# Substitutions in a nanobody against dephospho-CoA kinase

The target was dephospho-CoA kinase from Aquificaceae, possibly a single domain of it.

Target sequence: MQYDWKKYEDKLKALREFLEKADALSPEVEAKLYLPGEEGAEKDAKVPYILLCYYTKENVCHKRKIELFEYYLQEDLKDLISKITSMAEEFAMEIEHSEYGGG

Starting nanobody, numbered sequentially along the chain: EVQLVESGGGLVQPGGSLRLSCTTSTSISSFDAIGWYRQAPGKQRELVASIIVDFYPEYADSMKGRFTISRDNARNTVFLEMNNLTTEDTAVYYCNAERWLSGGRDEDYWGQGTQVTVSS

In silico complex, binder last:
Amino acid sequence: MQYDWKKYEDKLKALREFLEKADALSPEVEAKLYLPGEEGAEKDAKVPYILLCYYTKENVCHKRKIELFEYYLQEDLKDLISKITSMAEEFAMEIEHSEYGGG
Amino acid sequence: EVQLVESGGGLVQPGGSLRLSCTTSTSISSFDAIGWYRQAPGKQRELVASIIVDFYPEYADSMKGRFTISRDNARNTVFLEMNNLTTEDTAVYYCNAERWLSGGRDEDYWGQGTQVTVSS
């Protein structure tokens, strides 16, 4: 589901600035925005994505990728941030409720 | 405590312009969103314009092209420039500031409002 993500460049810059705040989503979940072709991004990335990182007591990061398909970027930025925050909270709860001691 | 003080409201003829100001007691960069809502008699409060993360403006669709939001960080002030006003723009205009905190602990601050009346 590739699209011209560069038409949302200003919104993506704002999203990145928000995510770079300490504890933007939660104390336990860090998030970083990657753009296709950017240093550190997955080589085959076709769309912008957010990499969530949930830290456990062992400082091991459980990762989850959220691909930013166009319908996400068509929403108001406040609504998008609210959705990302909810996804991060769900992710943290899934890890915390795991019986196998996620690490 | 966070204080928001609006000014610049008043009576204006249709087609006229007004500039609203909102001065905050804290740095406007400390908020994730700061901007303007309005409420006309008998209607629900609605978004007019907001600046998100210091620089990204969002406008309600009906306000695009007529209203401009801006800020002056040095004076802790956010402005709403309103042009081509019609009687349908008559409302109390409220300054709003938000901090989006983790764990559903969002903070939401409101000024007392400033009346804008557009009348012949």

All structures and binding outcomes described here were predicted by computer, and none was measured.

## 1. S102->Y

S102, in the nanobody's CDR3, rested against S26 in a target loop. With tyrosine there, the variant came out ahead in the prediction and became the working design. Y102 kept that contact and added the target's L25 and P27. Aromatic rings pack well against proline, and the broader coverage of the loop probably explained the gain.

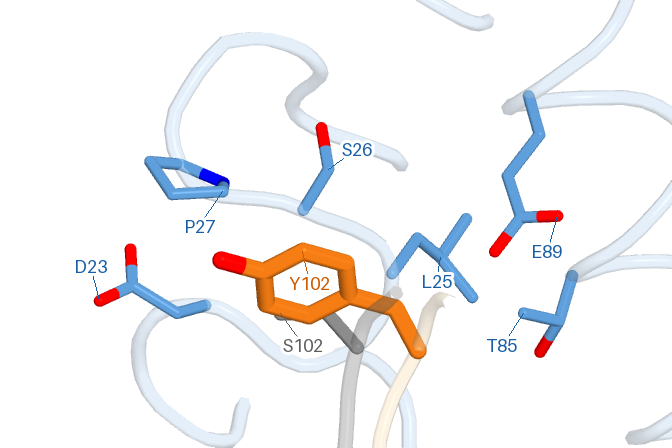
S102->Y near target L25, S26 and P27, with the old side chain in gray, the new one in orange and target residues in blue. Dashes in these pictures mark polar contacts in a single prediction; the text counts only contacts that most of the models share.

## 2. Y102->I

Isoleucine replaced the tyrosine that lay across target L25, S26 and P27. A weaker binder was expected, so Y102 stayed. I102 still met L25 and S26 but no longer reached P27, suggesting that reach mattered more here than hydrophobicity alone.

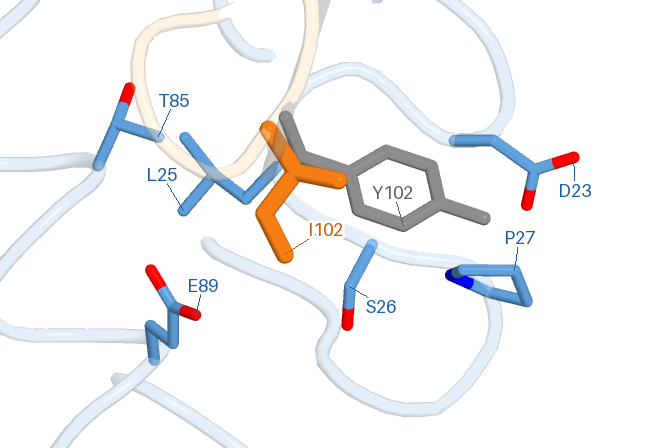
Y102->I beside target L25, S26 and P27.

## 3. Y56->S and W100->Q

Y56 in CDR2 packed against target D10, K11, A14 and L77, while W100 in CDR3 lay against target F18, K78 and I81. The variant fell far behind in the prediction and was dropped. It had no reliable bound pose. Replacing both large rings with smaller polar groups probably removed too much packing against the target's helices, though the loss could not be divided between them.

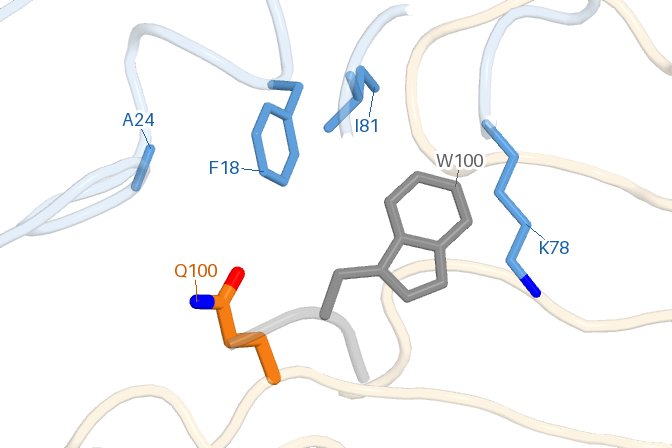
W100->Q near target F18, K78 and I81, with the variant laid onto the earlier pose.

## 4. I52->V and Y56->L

Both CDR2 residues touched target L77, and Y56 also covered target D10, K11 and A14. This variant came out about level in the prediction, leaving the working design unchanged. V52 and L56 kept the same partners as their predecessors. At this stage, nonpolar packing seemed sufficient at position 56 even without a ring.

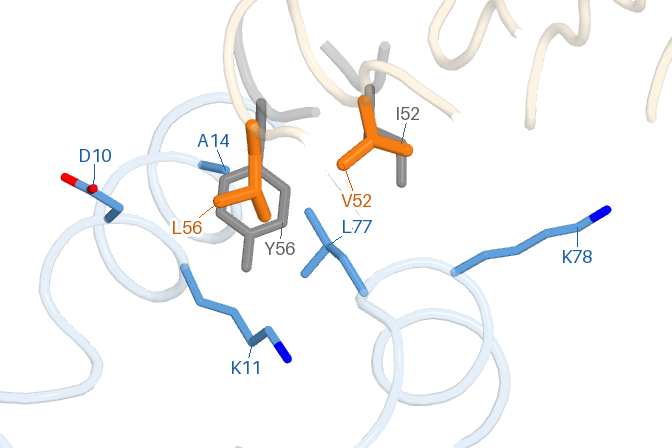
I52->V and Y56->L near target D10, K11, A14 and L77.

## 5. V53->Y, G103->H and D106->S

V53 in CDR2 packed against target A14, E17 and F18. In CDR3, G103 only grazed target E89, and D106 had no consistent partner. The variant was expected to be a stronger binder, and all three substitutions entered the working design.

Y53 covered the same residues as valine had. H103 packed against target S26 and P27, made a backbone-to-backbone hydrogen bond with target L25 and hydrogen-bonded to target E89. S106 brushed target K78, and the unchanged Y56 gained a hydrogen bond to target K11. Histidine's link between the loop and a helix offered a plausible explanation, but no substitution was tested alone.

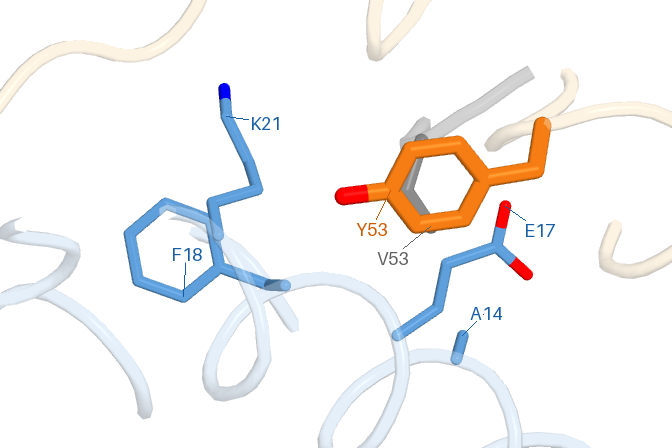
V53->Y beside target A14, E17, F18 and K21.

## 6. E58->Y

E58 in CDR2 hydrogen-bonded to the backbone of target L77 and lay against target D76, although both were negatively charged. Tyrosine put the variant far behind in the prediction, and E58 was retained. Y58 only skimmed D76, the bond to L77 vanished, and Y56 lost its bond to target K11. A carboxylate readily accepts a hydrogen bond from a backbone amide, which was apparently worth more than relief from the nearby like charge.

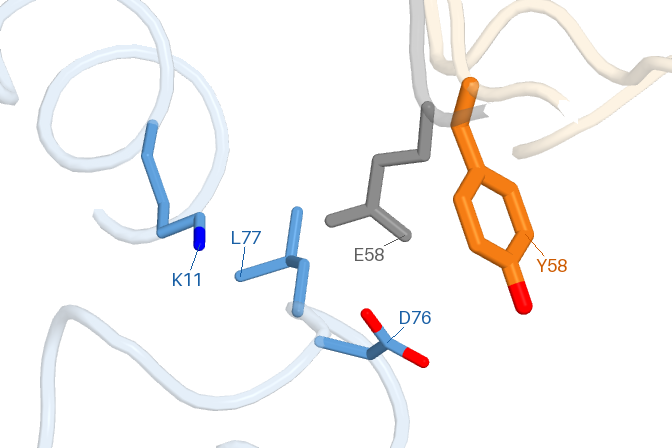
E58->Y near target K11, D76 and L77.

## 7. Y53->L, Y102->S and H103->L

Y53 covered target A14, E17 and F18, and Y102 now touched target D23, S26 and P27. H103 joined the target's L25–P27 stretch to E89. A much weaker binder was expected, and the variant was set aside.

L53 lost E17, which the nanobody's F55 picked up. S102 hydrogen-bonded to the backbone of target D23, L25 and S26. L103 kept the backbone bond and loop packing, but its nonpolar side chain could only rest against E89. Hydrogen bonds from Y56 to target K11 and from W100 to target K21 also disappeared. These losses may have outweighed serine's new bonds, with no single substitution clearly responsible.

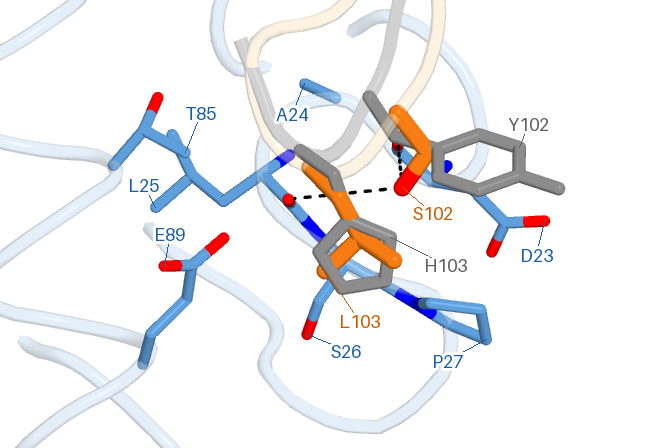
Y102->S and H103->L near the target's D23–P27 loop and E89.

## 8. I52->E and Y56->N

I52 packed against target L77, as did Y56, which also covered target D10 and A14 and hydrogen-bonded to target K11. The prediction placed this variant far behind, and it was discarded. No dependable pose emerged. Since valine and leucine had been tolerated at these positions, putting a charge and a short amide against L77 probably spoiled a nonpolar patch.

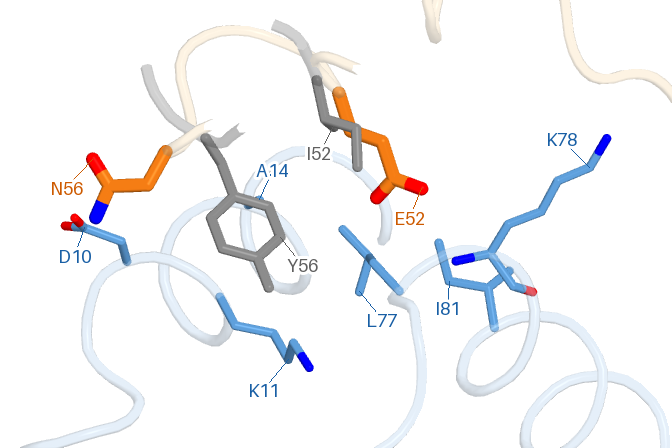
I52->E and Y56->N near target K11, A14 and L77, with the variant overlaid on the earlier pose.

## 9. F55->T

The ring of F55 in CDR2 lay against K13 and A14 on a target helix. With threonine, the nanobody was expected to be a weaker binder, so F55 remained. T55 made only glancing contact with target D10 and A14. It was probably too short to cover alanine's methyl group and the hydrocarbon stem of lysine as the ring had.

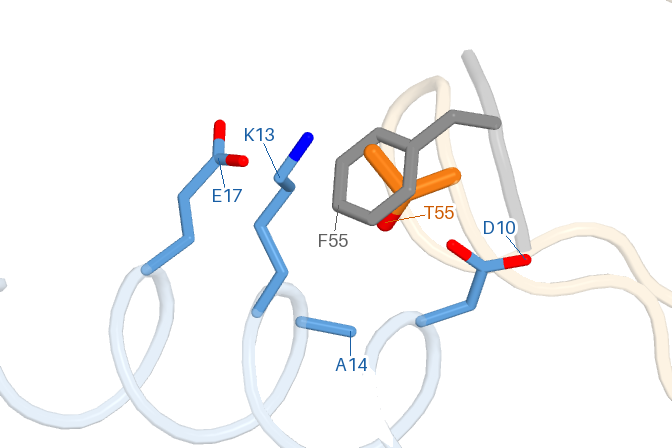
F55->T beside target D10, K13, A14 and E17.

## 10. Y53->R, F55->T and Y56->F

These three CDR2 rings surrounded target A14, with Y53 extending to target E17 and F18, F55 to K13, and Y56 to D10, K11 and L77. The variant came out far behind in the prediction and was not kept.

R53 preserved the packing but brought a positive charge close to target K21. T55 again made little contact. F56 packed as tyrosine had, without the hydroxyl to bond to K11. The drop exceeded that of F55->T alone, so the repulsion, the missing bond or both probably added to it.

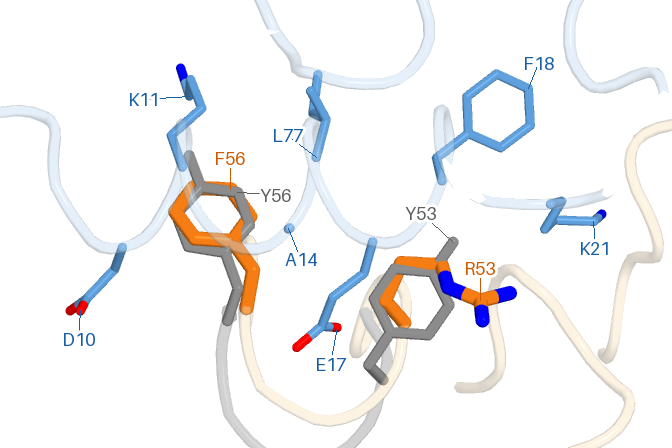
Y53->R and Y56->F near target K11, A14, F18 and K21.

## 11. Y53->P and H103->G

Y53 sat against target A14, E17 and F18, while H103 packed on target S26 and P27 and bonded to L25 and E89. Expected to be a far weaker binder, the variant was dropped. Its position on the target was uncertain. Proline may have distorted CDR2, and glycine left no side chain to reach E89. Glycine had supported a pose in earlier designs, so it seemed unlikely to be the whole explanation.

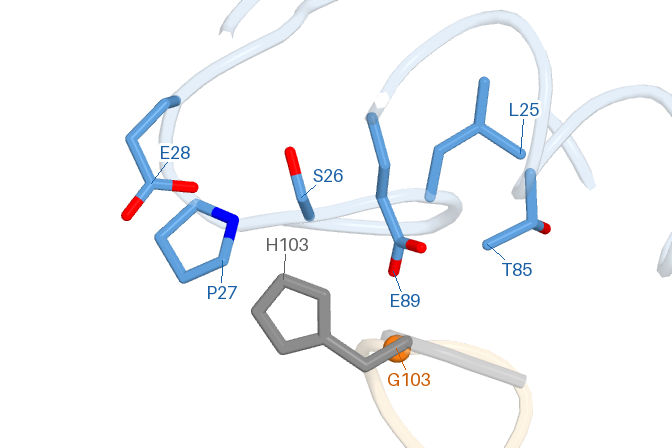
H103->G near target L25, P27 and E89, with the variant placed on the earlier pose.

## 12. Y56->P, E98->R and L101->F

Y56 bridged target D10, K11, A14 and L77. In CDR3, E98 formed a salt bridge with target K78, and L101 lightly touched target A24. This combination finished far behind in the prediction and went no further. It yielded no trustworthy pose. Arginine would have turned attraction to K78 into repulsion, and proline would have surrendered much of tyrosine's packing. The effect of F101 could not be separated out.

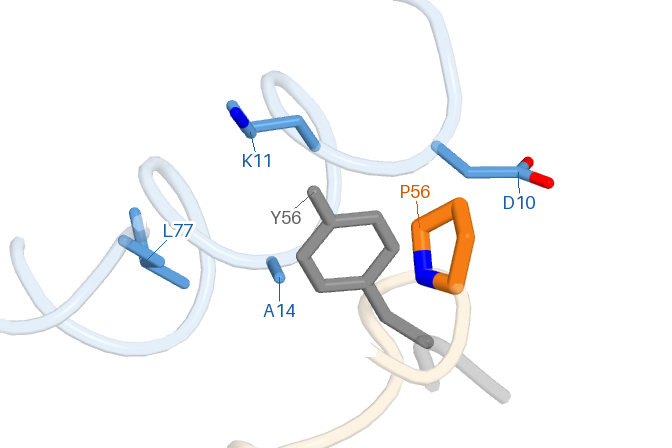
Y56->P near target D10, K11, A14 and L77, with the variant superimposed on the earlier pose.

## 13. F55->Y

This substitution added a hydroxyl to the ring lying against target K13 and A14. Predicted binding was essentially unchanged, and the working design kept phenylalanine. Y55 retained the packing and added hydrogen bonds to target E17 and to the backbone of K13 and A14. Those bonds brought no evident benefit, perhaps because they merely replaced bonds to water.

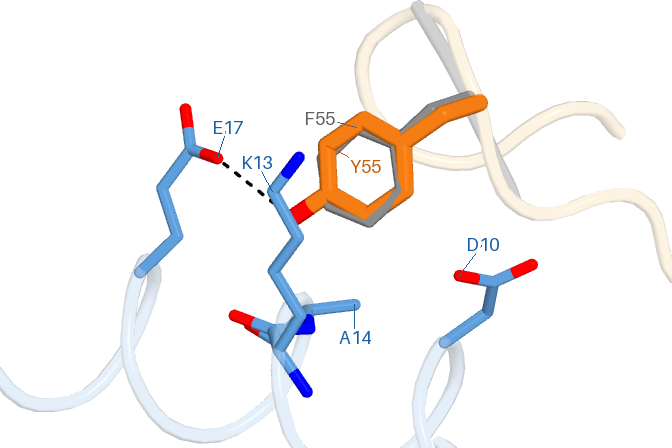
F55->Y beside target K13, A14 and E17.

## 14. Y56->D and W100->D

Y56 covered target D10, K11, A14 and L77. W100 packed against target F18, K78 and I81 and had a backbone hydrogen bond with target K21. The variant was expected to be a much weaker binder and was rejected. No convincing pose was found. Although both sites had lysines nearby, short charged aspartates were probably poor replacements for rings covering largely nonpolar surfaces.

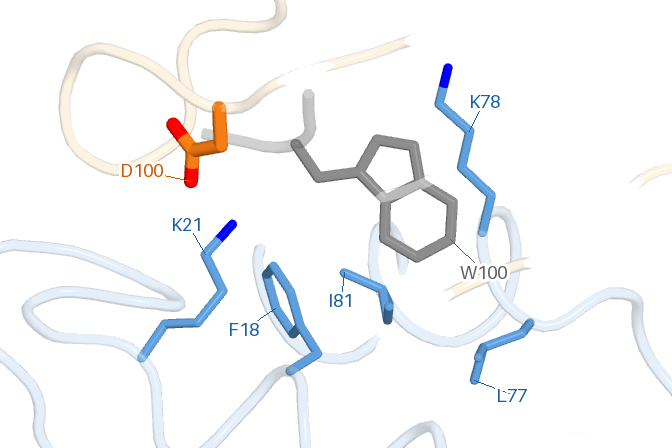
W100->D near target F18, K21, K78 and I81, with the variant laid onto the earlier pose.

## 15. Y102->S and G104->S

Y102 lay against target D23, S26 and P27, and its CDR3 neighbor G104 just brushed target T85. The pair came out ahead in the prediction, and both serines joined the working design.

S102 touched the target's D23–S26 stretch only lightly, but S104 packed against target S82, and H103 added packing against target E89. Tyrosine had helped at 102 before H103 arrived, and may have become dispensable once histidine also covered P27. The gain belonged to the pair, since neither substitution was tested alone in this setting.

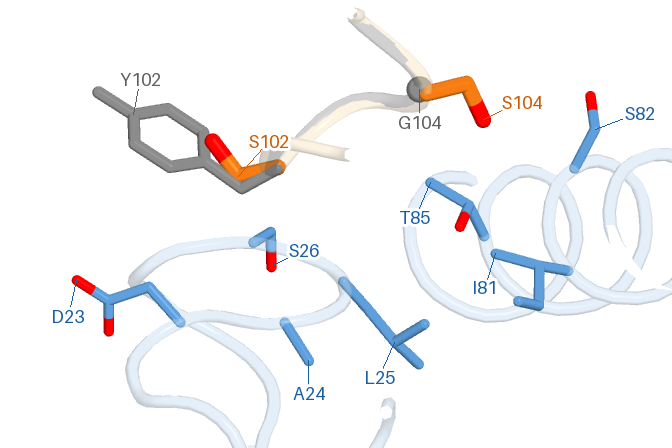
Y102->S and G104->S near the target's D23–S26 loop, S82 and T85.

## 16. I52->N, Y53->N and S102->R

I52 met target L77, Y53 met target A14, E17 and F18, and S102 skimmed the target's D23–S26 stretch. In the prediction the variant trailed far behind, so the working design stood. It lacked a reliable pose. The asparagines probably weakened CDR2's nonpolar packing, while arginine's contribution remained unknown.

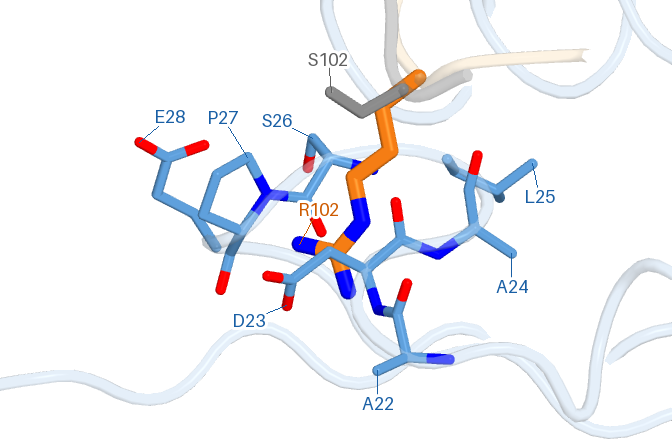
S102->R near the target's D23–P27 loop, with the variant overlaid on the earlier pose.

## 17. F55->Y and Y56->K

F55 rested on target K13 and A14, beside Y56 with its packing around target L77 and its bond to target K11. A far weaker binder was expected, and neither substitution was kept.

The nanobody shifted on the target. K56 made no lasting contact, Y55 moved onto target D10, K11 and L77, and E58 lost its hold on target D76 and L77. New packing by the nanobody's D32, I52 and S102 did not compensate. Because F55->Y alone had been neutral in a similar design, lysine was the likelier cause, perhaps through its charge near K11 and L77.

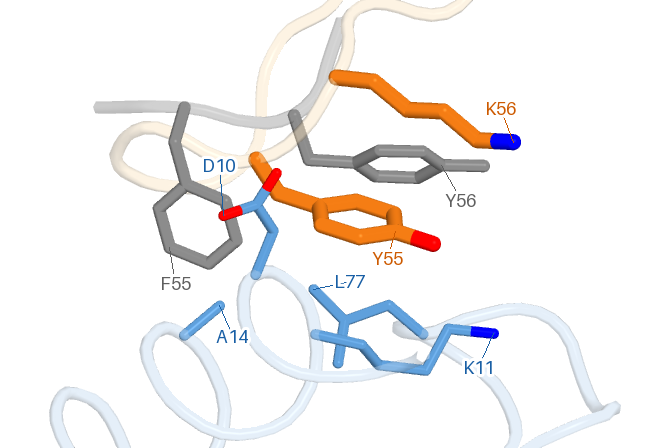
F55->Y and Y56->K near target D10, K11, A14 and L77, with the old binder laid onto the new pose.

## 18. Y53->W and W100->D

Both residues touched target F18, with Y53 also covering target A14 and E17, and W100 reaching target L77, K78 and I81. The variant landed far behind in the prediction and was abandoned. Its pose could not be established. Aspartate at 100 again plausibly stripped away central packing, which left open whether tryptophan could suit position 53.

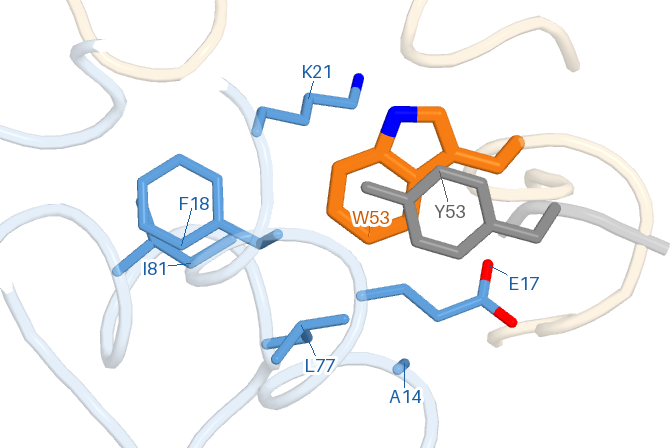
Y53->W beside target A14, E17, F18 and K21.

## 19. W100->T and H103->F

W100 spanned target F18, L77, K78 and I81, while H103 packed against target S26, P27 and E89 and bonded to L25 and E89. This variant was expected to be a much weaker binder, and both residues were retained. No secure pose emerged. Threonine probably could not fill tryptophan's space, and phenylalanine had no polar group to offer E89.

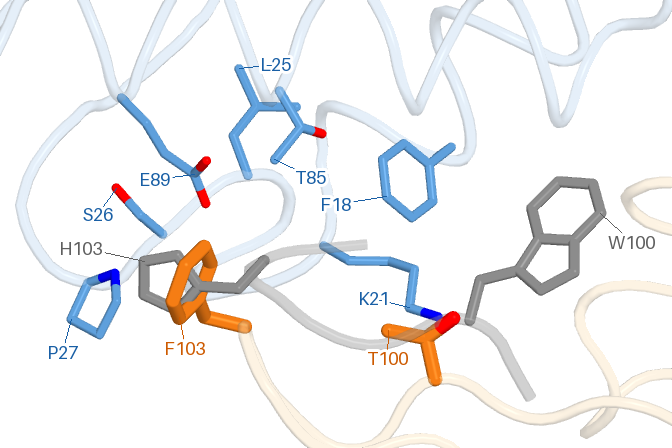
W100->T and H103->F near target F18, P27 and E89, with the variant placed on the earlier pose.

## What the predictions favor against this target

The best design was variant 15, which came out far ahead of the start in the prediction and had a confidently modelled interface. It carried V53->Y, G103->H, G104->S and D106->S, with position 102 back at serine.

Final sequence: EVQLVESGGGLVQPGGSLRLSCTTSTSISSFDAIGWYRQAPGKQRELVASIIYDFYPEYADSMKGRFTISRDNARNTVFLEMNNLTTEDTAVYYCNAERWLSHSRSEDYWGQGTQVTVSS

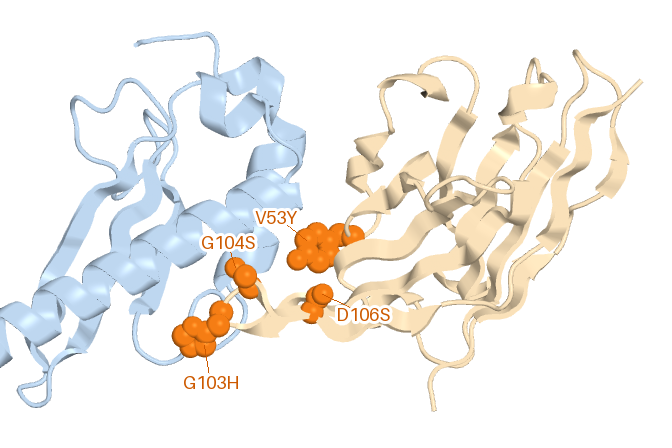
The final complex, with the target in pale blue, the nanobody in pale orange and side chains that differ from the start as orange spheres.

The predictions favored broad nonpolar coverage of target A14, F18, L77 and I81. In CDR2, that meant an aliphatic residue at 52, phenylalanine or tyrosine at 55, and tyrosines at 53 and 56, although leucine at 56 was tolerated early on. In CDR3 it meant W100. Every variant lacking that tryptophan fell far behind, though each also carried another substitution.

Around this core, the best design kept E58 bonded to the backbone of target L77, and salt bridges from D32 in CDR1 to target K21 and from E98 to target K78. H103 linked the target's L25–P27 loop to E89, and with histidine in place, small serines at 102 and 104 were favored together.

The predictions argued against charged or small polar residues at 52, 56 and 100, a short side chain at 55, and tyrosine at 58. With less certainty, because these came only in combinations, they also disfavored proline in CDR2, positive charges facing target K21 or K78, and side chains at 103 unable to hydrogen-bond to target E89.